Tuning a nanobody against a Verrucomicrobiota carrier protein

The target is a carrier domain-containing protein from Verrucomicrobiota, possibly just one domain of it: MTTPTKGKTETVRRLILATLPEATGDNPPIFGAGAPLDSLGLVNFLADLEYRLTEELGREIVLASDRAMSQGRSPFRDVASLTDYIVELLAE

The starting binder is a nanobody of 116 residues: EVQLVESGGGLVQAGGSLRLFCAASGFTGDPSINAWLRQAPGKRREWVALILRGGRPLYADSVKDRFTISRDNAKNTVSLQMNSLKPEDTAIYFCARQLGPLRRLWGQGTQVTVSS

Predicted complex (target, then binder):
């Protein structure tokens, strides 16, 4: 039995916010213009988040990867985008 | 106070190799990310290679398959093996320790110059 999608979304969002060093507003920015993290900071954040996801959900998910260091299209822009991305990965 | 010190830089012909080392002057704690960045003349400092908690390495596309980052726990050092060097690799190389998403320690840098 898998966690319902609504429950997964809320759990993922909470873990992201718990990991993000400065989070204010409805949709805090993470990476990119006007956001707090540079590329190395983002990879550190993603690596920390991977540990939290593994502990909470029992799933190994790779977030700190070449994609995090590459900037074409980025799911790492803000909390909402990252939440949706992780929920999608968990559904596979 | 802990400081990071780079060594191993110098002048080398294109196609050659160098190995850089980064040592910490004291206890820097665990976990952290160890990284190498570089700054070429007139350019912004850019990430080159890093090693994550647990030992997984990541590389910038421009150095992939040519550079190898590694840790030596016995010597408390991090190194960057640079092979098949190109003039474009000419830069000041910095080691860094990322202590959290917004916290970073830097070394003072070591010059690498690759002649054609």
């Amino acid at each position: 039995m898998t966690t319902p999608t609504k429950g997964k979304t809320e759990t993922v969002r909470r873990l992201i916010l718990a990991t993000l060093p400065e989070a204010t507003g409805d949709n805090p920015p993470i990476f990119g213009a006007g956001a707090p993290l540079d590329s190395l900071g983002l990879v550190n954040f993603l690596a920390d988040l991977e540990y939290r996801l593994t502990e909470e959900l029992g799933r190994e998910i790779v977030l700190a990867s070449d994609r995090a260091m590459s900037q074409g299209r980025s799911p790492f822009r803000d909390v909402a985008s990252l939440t949706d991305y992780i929920v999608e990965l968990l559904a596979e | 106070e802990v400081q990071l010190v780079e060594s191993g830089g110098g002048l080398v012909q294109a196609g050659g190799s160098l190995r850089l080392f980064c040592a910490a002057s004291g206890f820097t704690g665990d976990p952290s990310i160890n990284a190498w960045l570089r700054q070429a003349p007139g350019k912004r400092r850019e990430w080159v290679a890093l090693i994550l908690r647990g030992g997984r390495p990541l590389y910038a596309d421009s150095v992939k398959d040519r550079f190898t980052i590694s840790r030596d726990n016995a010597k408390n050092t991090v190194s960057l093996q640079m092979n098949s060097l190109k003039p474009e690799d000419t830069a000041i190389y910095f080691c860094a320790r990322q202590l959290g998403p917004l916290r970073r320690l830097w070394g003072q840098g070591t010059q690498v110059t690759v002649s054609s």

Residues are numbered sequentially along each chain, not by an antibody scheme. All structures and changes in binding here come from computation, not experiment.

The nanobody's Ile33 and Ala35 (CDR1), Leu50 (CDR2) and Gln98 (CDR3) cover a helical patch formed by target Leu40, Val43 and Asn44. In CDR3, Pro101 and Leu102 rest against the target loops bearing Pro21 and Leu37, while framework Trp47 meets target Met69. The binder's Arg53, Arg56, Lys64 and Arg104 form salt bridges with the target's Asp48, Glu50, Asp66 and Asp38, respectively. Each trial mutates the best design so far and is compared with it.

1. What does L52M+R53E+L58P do in CDR2? Result: It ranks far lower, and the complex cannot be modelled reliably. Before, binder Leu52 grazed the target, Arg53 paired with target Asp48, and Leu58 leaned on target Ser65. Glutamate could repel Asp48 and proline could distort the backbone, but neither is tested alone.

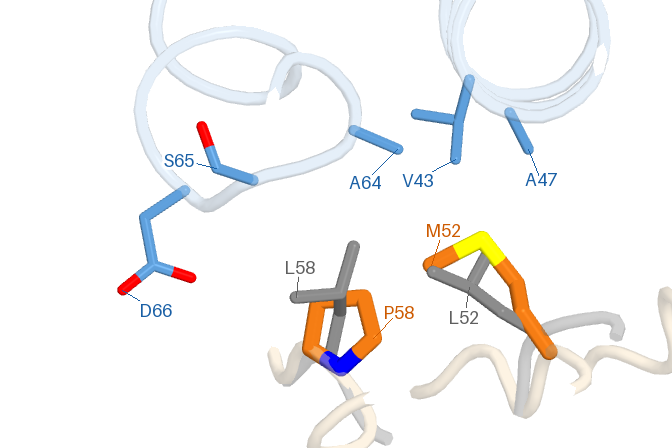
L58P and L52M laid onto the earlier pose near target Val43, Ala47, Ala64, Ser65 and Asp66, with old side chains gray, new ones orange and target residues blue. Only one of the repeated predictions is pictured each time, with dashes for its possible hydrogen bonds; the text goes by what most predictions agree on, which may be fewer bonds.

2. How does A35G+P101H fare? Result: It is expected to hurt. Binder Gly35 lacks the methyl group that reached target Leu40. His101 only brushes target Thr19 and Leu20, whereas proline sat against Pro21, Leu37 and Phe45. The binder's Arg53 salt bridge and contacts from Gln98 and Leu102 also go. Lost nonpolar packing is a likely cause.

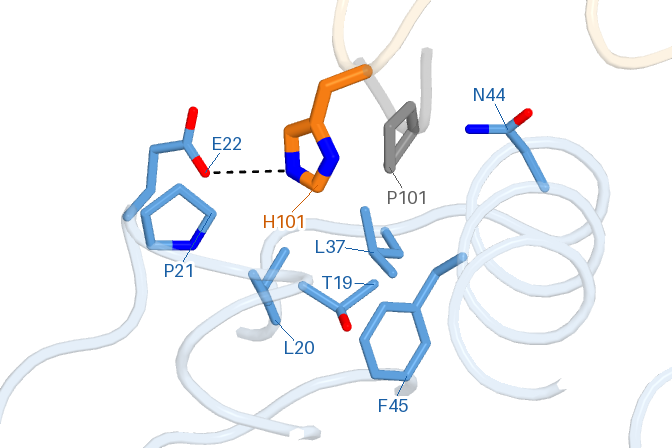
P101H with nearby target residues, including Thr19, Leu20, Pro21, Leu37 and Phe45.

3. What happens with G100S in CDR3? Result: The predicted effect is positive, and this becomes the best design so far. Serine, like glycine, only skims target Asn44, but the backbone of binder Gln98 gains a hydrogen bond to that residue. The benefit may come indirectly, through the loop's shape.

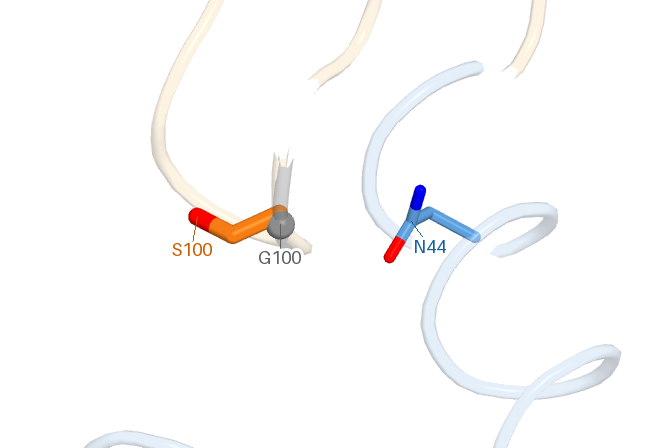
G100S beside target Asn44.

4. Does L50I+R53N in CDR2 make a difference? Result: The ranking hardly moves, and the pair is not kept. Binder Ile50 retains leucine's contacts with target Val43 and Met69 and adds Leu40, while Asn53 gives up the salt bridge to target Asp48. Either that bridge matters little or the extra packing offsets its loss.

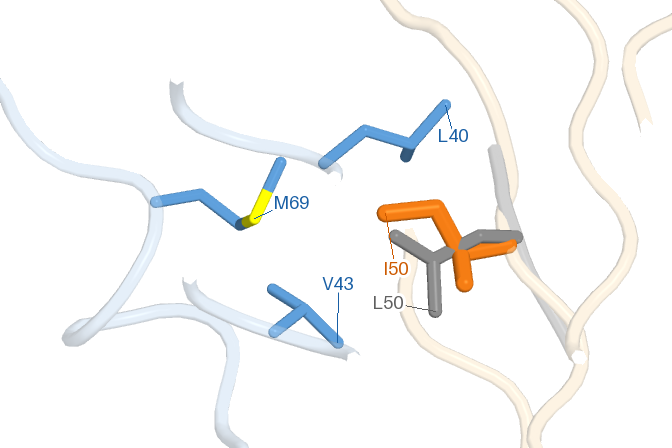
L50I among target Leu40, Val43 and Met69.

5. What about L52I alone? Result: The predicted effect is neutral, so leucine stays. Both side chains make only glancing contact with target Val43 and Ala64, which may be why moving the branch matters so little.

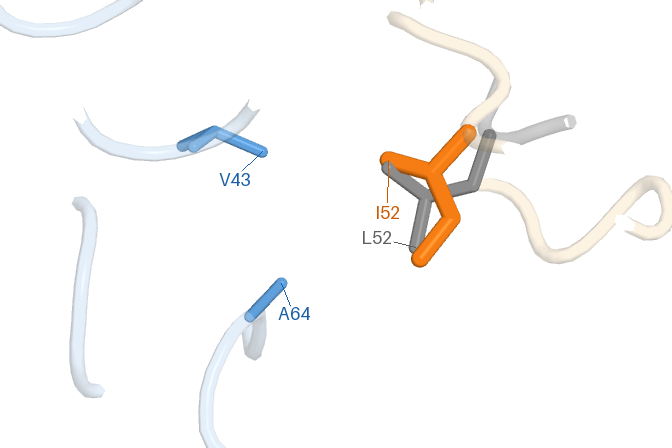
L52I near target Val43 and Ala64.

6. How does CDR3 take S100N+L102N? Result: The variant is predicted to bind much more weakly. Neither asparagine holds a lasting contact, whereas binder Leu102 lay against target Pro21, Pro36 and Leu37. Binder Gln98 and Pro101 lose contacts too. A polar amide probably suits that nonpolar surface poorly, though position 100 may share the blame.

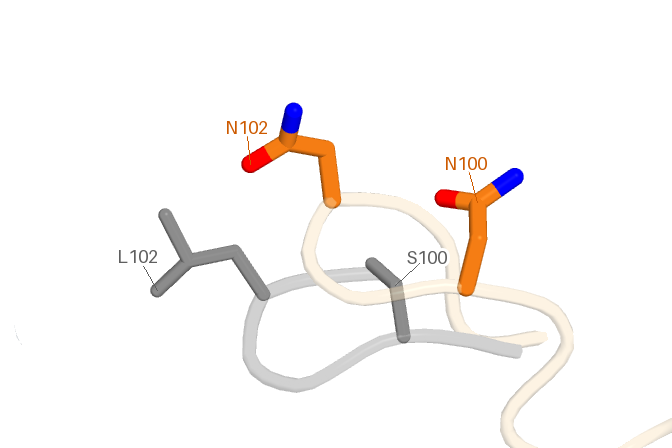
L102N and S100N, with the old binder laid onto the new pose and no target residue near enough to draw.

7. What comes of I33L+S100D? Result: It ranks higher, and both mutations are carried forward. Binder Leu33 meets target Val43 and Asn44 just as isoleucine did, and Asp100 only skims Asn44, like serine. The contacts do not explain the gain.

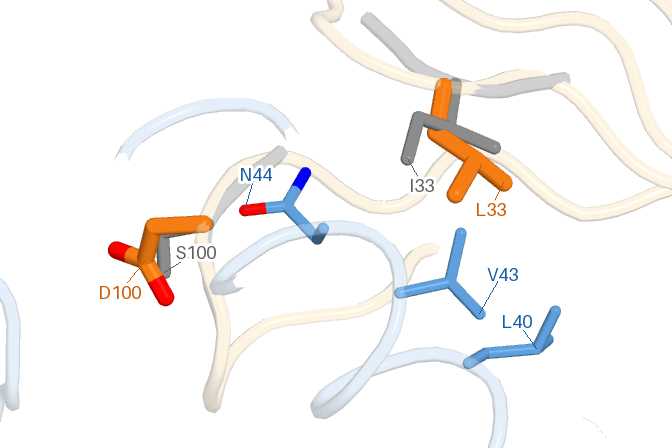
I33L and S100D near target Leu40, Val43 and Asn44.

8. What is the effect of L33F+L99D? Result: It is expected to hurt badly. Binder Phe33 keeps target Val43 and Asn44 and reaches Leu40, but binder Ala35 loses its own contact with Leu40. Position 99 stays at the edge of target Asn44. The ring may crowd the helix, or the new charge may unsettle CDR3.

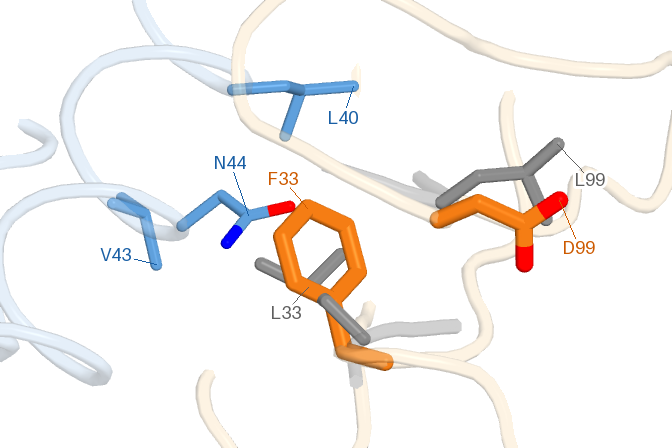
L33F and L99D near target Leu40, Val43 and Asn44.

9. How does R56K+R104K compare? Result: It ranks lower. Binder Lys104 preserves arginine's contacts with target Asp38 and Leu40. Lys56 keeps the hydrogen bond to target Ala64's backbone but loses the salt bridge to Glu50. That suggests arginine's longer reach matters at 56, although the two swaps are not separated.

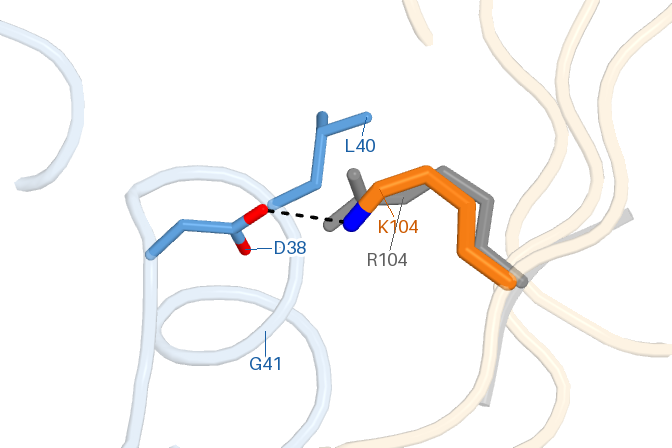
R104K beside target Asp38, Leu40 and Gly41.

10. What follows from L52I+D100S? Result: Predicted binding is about the same, and neither mutation is kept. Binder Ile52 settles against target Ala47, Ser100 still skims target Asn44, and binder Arg53 regains its bridge to target Asp48. These added contacts bring no clear net benefit.

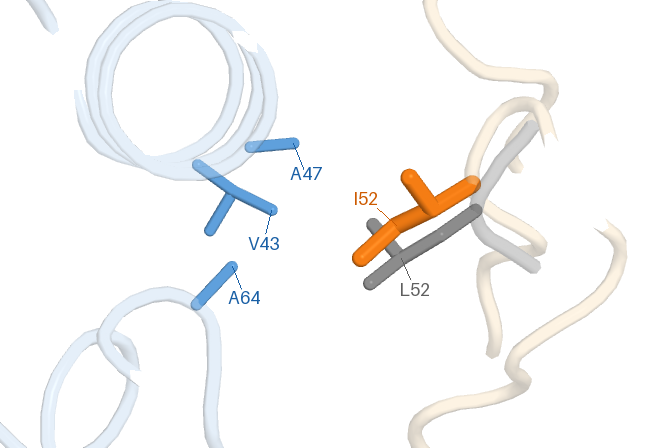
L52I near target Val43, Ala47 and Ala64.

11. And L52I+P57T+D100S? Result: The ranking stays level, and the best design so far stands. This time binder Ile52 leans on target Val43. Position 57 has no lasting contact as proline or threonine, and position 100 remains peripheral. Isoleucine's shifting partners suggest it has no single snug site.

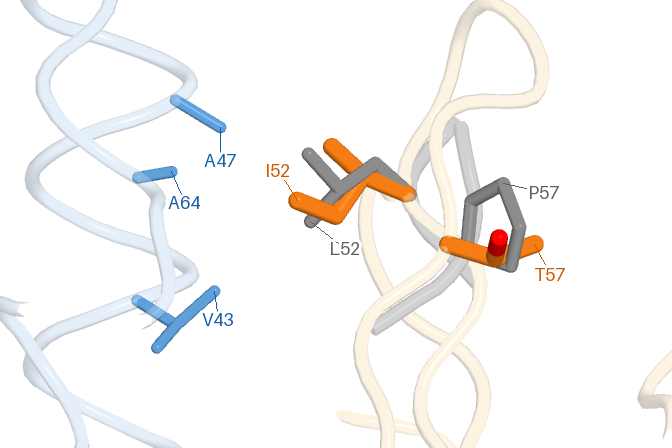
L52I and P57T, with target Val43, Ala47 and Ala64.

12. How does P57T+D100S do by itself? Result: It is expected neither to help nor to hurt, and is set aside. Binder Thr57 stays clear of the target, while the backbone of Ser100 hydrogen-bonds to target Asn44. Serine repeatedly matching aspartate hints that Leu33 supplied the gain in trial 7.

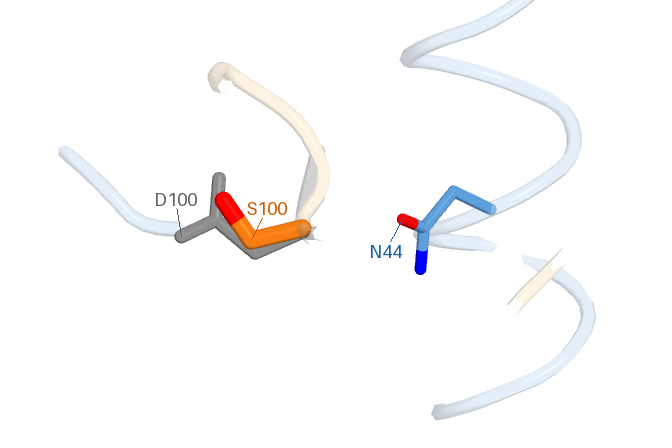
D100S beside target Asn44.

13. What does G54D+P57T+D100G bring? Result: The predicted effect is negligible, so nothing is adopted. Binder positions 54 and 57 have no lasting contact before or after. Gly100 grazes target Asn44, and binder Ser32 now rests against it. Glycine's tolerance here suggests that the advantage of serine in trial 3 depends on its surroundings.

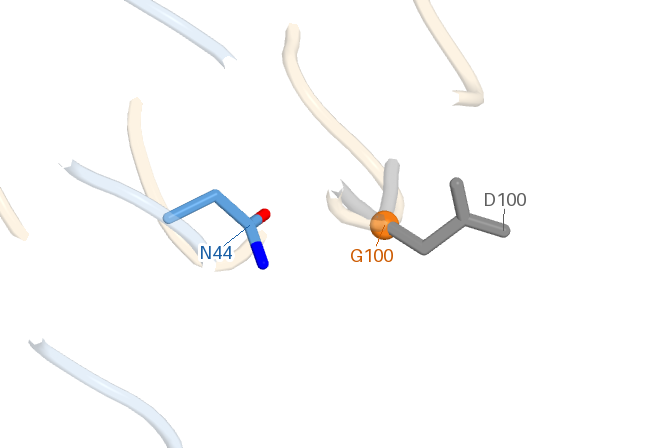
D100G beside target Asn44.

14. Where does S32G+R104E land? Result: It ranks far lower. Binder Gly32 loses serine's hydrogen bond to target Asn44. Arg104 paired with target Asp38 and lay across Leu40, whereas glutamate brings a negative charge close to Asp38. Repulsion is a plausible cause, and new contacts from binder Leu52, Arg53 and Pro101 do not compensate.

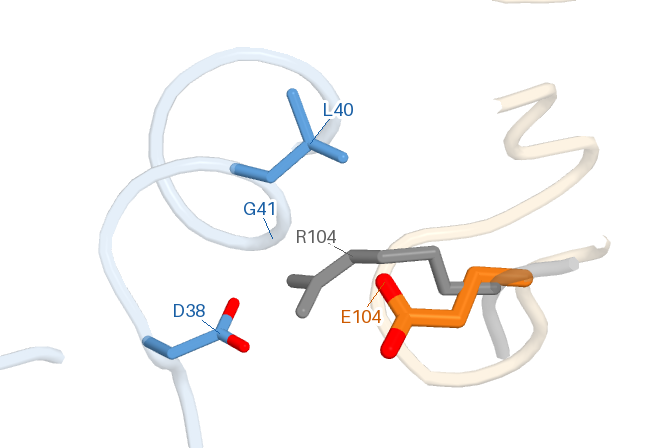
R104E beside target Asp38, Leu40 and Gly41.

15. What does Q98V+P101W do in CDR3? Result: The predicted effect is strongly negative, with no trustworthy placement of the binder. Its Gln98 had covered target Leu40 and Asn44, and Pro101 had fitted against target Pro21, Leu37 and Phe45. Valine may be too short or tryptophan too bulky, but that is conjecture.

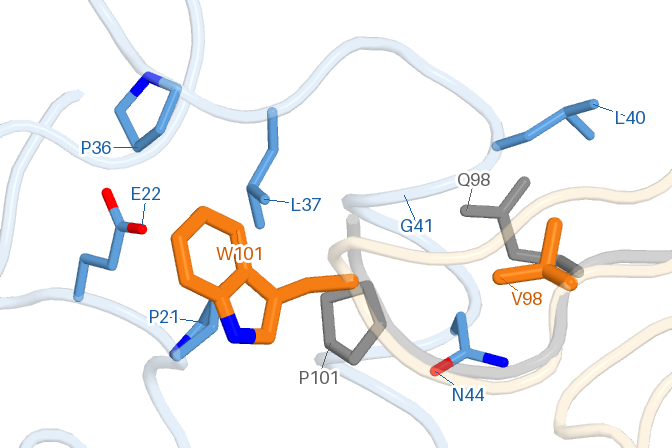
P101W and Q98V laid onto the earlier pose, near target residues including Pro21, Leu37, Leu40 and Asn44.

16. How about L58Y+Q98L+D100L? Result: It is predicted to bind far more weakly, and its position on the target is uncertain. Binder Leu58 had touched target Ser65, while Asp100 only grazed target Asn44. As in the previous trial, a nonpolar residue replaces binder Gln98, so its amide may matter beside Asn44, though other mutations accompany it both times.

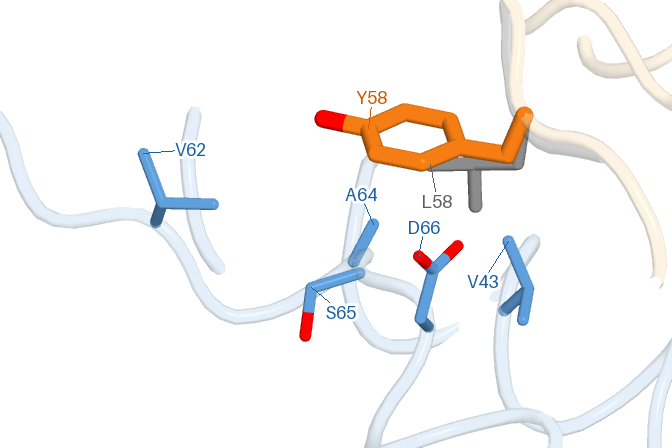
L58Y laid onto the earlier pose near target Val43, Val62, Ala64, Ser65 and Asp66.

17. What does S32Q+R104N change? Result: It is expected to hurt considerably. Binder Gln32 loses the hydrogen bond to target Asn44, and the short, neutral Asn104 only brushes target Asp38 and Leu40. Despite some new contacts, binder Gln98 leaves target Leu40, Pro101 leaves target Phe45, and Asp61 approaches the like-charged target Asp66. Losing arginine may loosen CDR3's seating.

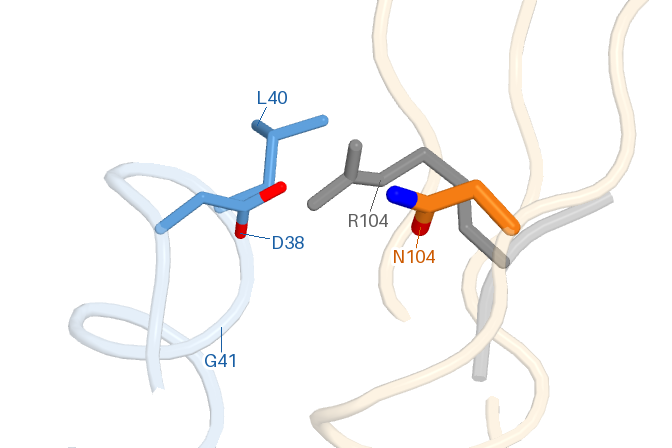
R104N beside target Asp38, Leu40 and Gly41.

18. What is the outcome of S32A+G54D+P57T? Result: It is predicted to bind more tightly, and all three mutations are kept. Binder Ala32 nestles against target Asn44 in place of serine's hydrogen bond, while Thr57 remains out of contact. The gain comes despite binder Asp54 nearing target Glu50 and binder Arg56 losing its bond to target Ala64. Since G54D and P57T appeared in the neutral trial 13, Ala32 is the likeliest contributor, but it is not isolated.

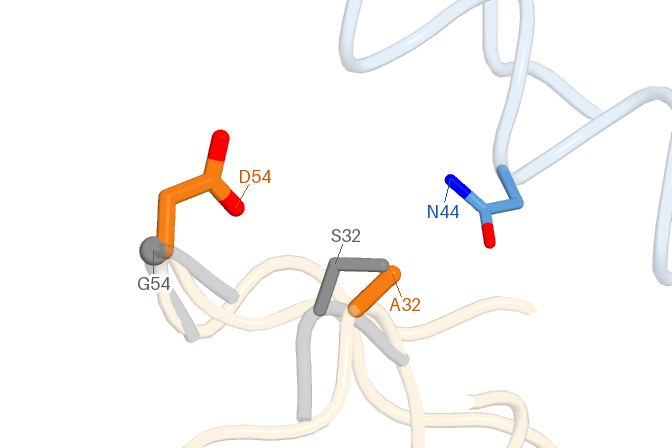
S32A and G54D, with target Asn44.

19. What does R104I do on its own? Result: It ranks much lower and is dropped. Binder Ile104 cannot form a salt bridge with target Asp38 and scarcely reaches Leu40, and binder Pro101 loses contact with target Asn44. This single mutation supports the inference that position 104 needs a long, positive side chain.

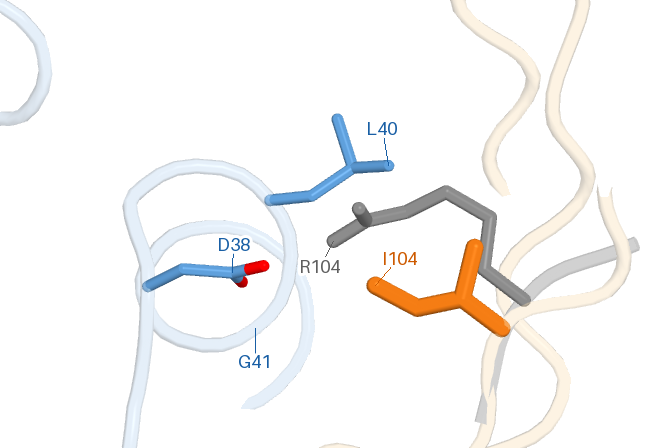
R104I beside target Asp38, Leu40 and Gly41.

The best design overall comes from trial 18 and carries S32A+I33L+G54D+P57T+G100D. It ranks far higher than the start, and its interface is predicted with confidence: EVQLVESGGGLVQAGGSLRLFCAASGFTGDPALNAWLRQAPGKRREWVALILRDGRTLYADSVKDRFTISRDNAKNTVSLQMNSLKPEDTAIYFCARQLDPLRRLWGQGTQVTVSS

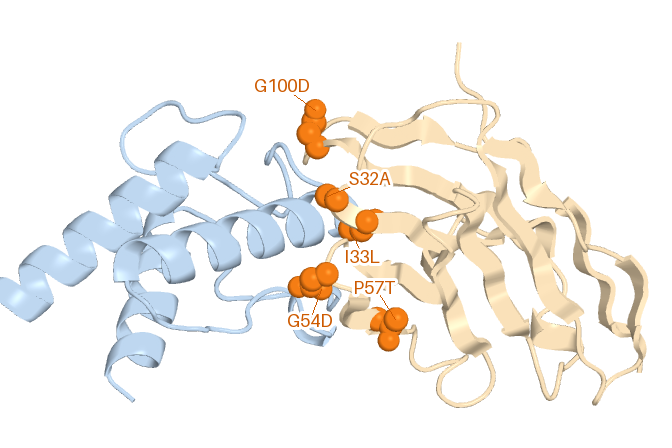
The final complex, with the target pale blue, the binder pale orange and side chains that differ from the start as orange spheres.

What does this target want from a binder? The predictions favor compact, mostly nonpolar cover for target Leu40, Val43 and Asn44, supplied by binder Ala32, Leu33, Ala35 and Gln98. They favor Pro101 and Leu102 against the target's Pro21 and Leu37 loops, and the final design also keeps binder Trp47 and Leu50 against target Met69.

Among the charges, the clearest preference is for binder Arg104, which pairs with target Asp38 while lying across Leu40. Binder Arg56 opposite target Glu50 also looks worth keeping, and Lys64 retains its untested pairing with target Asp66. The bridge from binder Arg53 appears dispensable, and binder positions 52, 54, 57 and 100 allow some variation.

The predictions argue against acidic or uncharged replacements at binder position 104. With less certainty, because these mutations came in combinations, they also disfavor aromatic rings at 33 or 101, glycine at 35, a polar residue at 102 and nonpolar replacements for Gln98.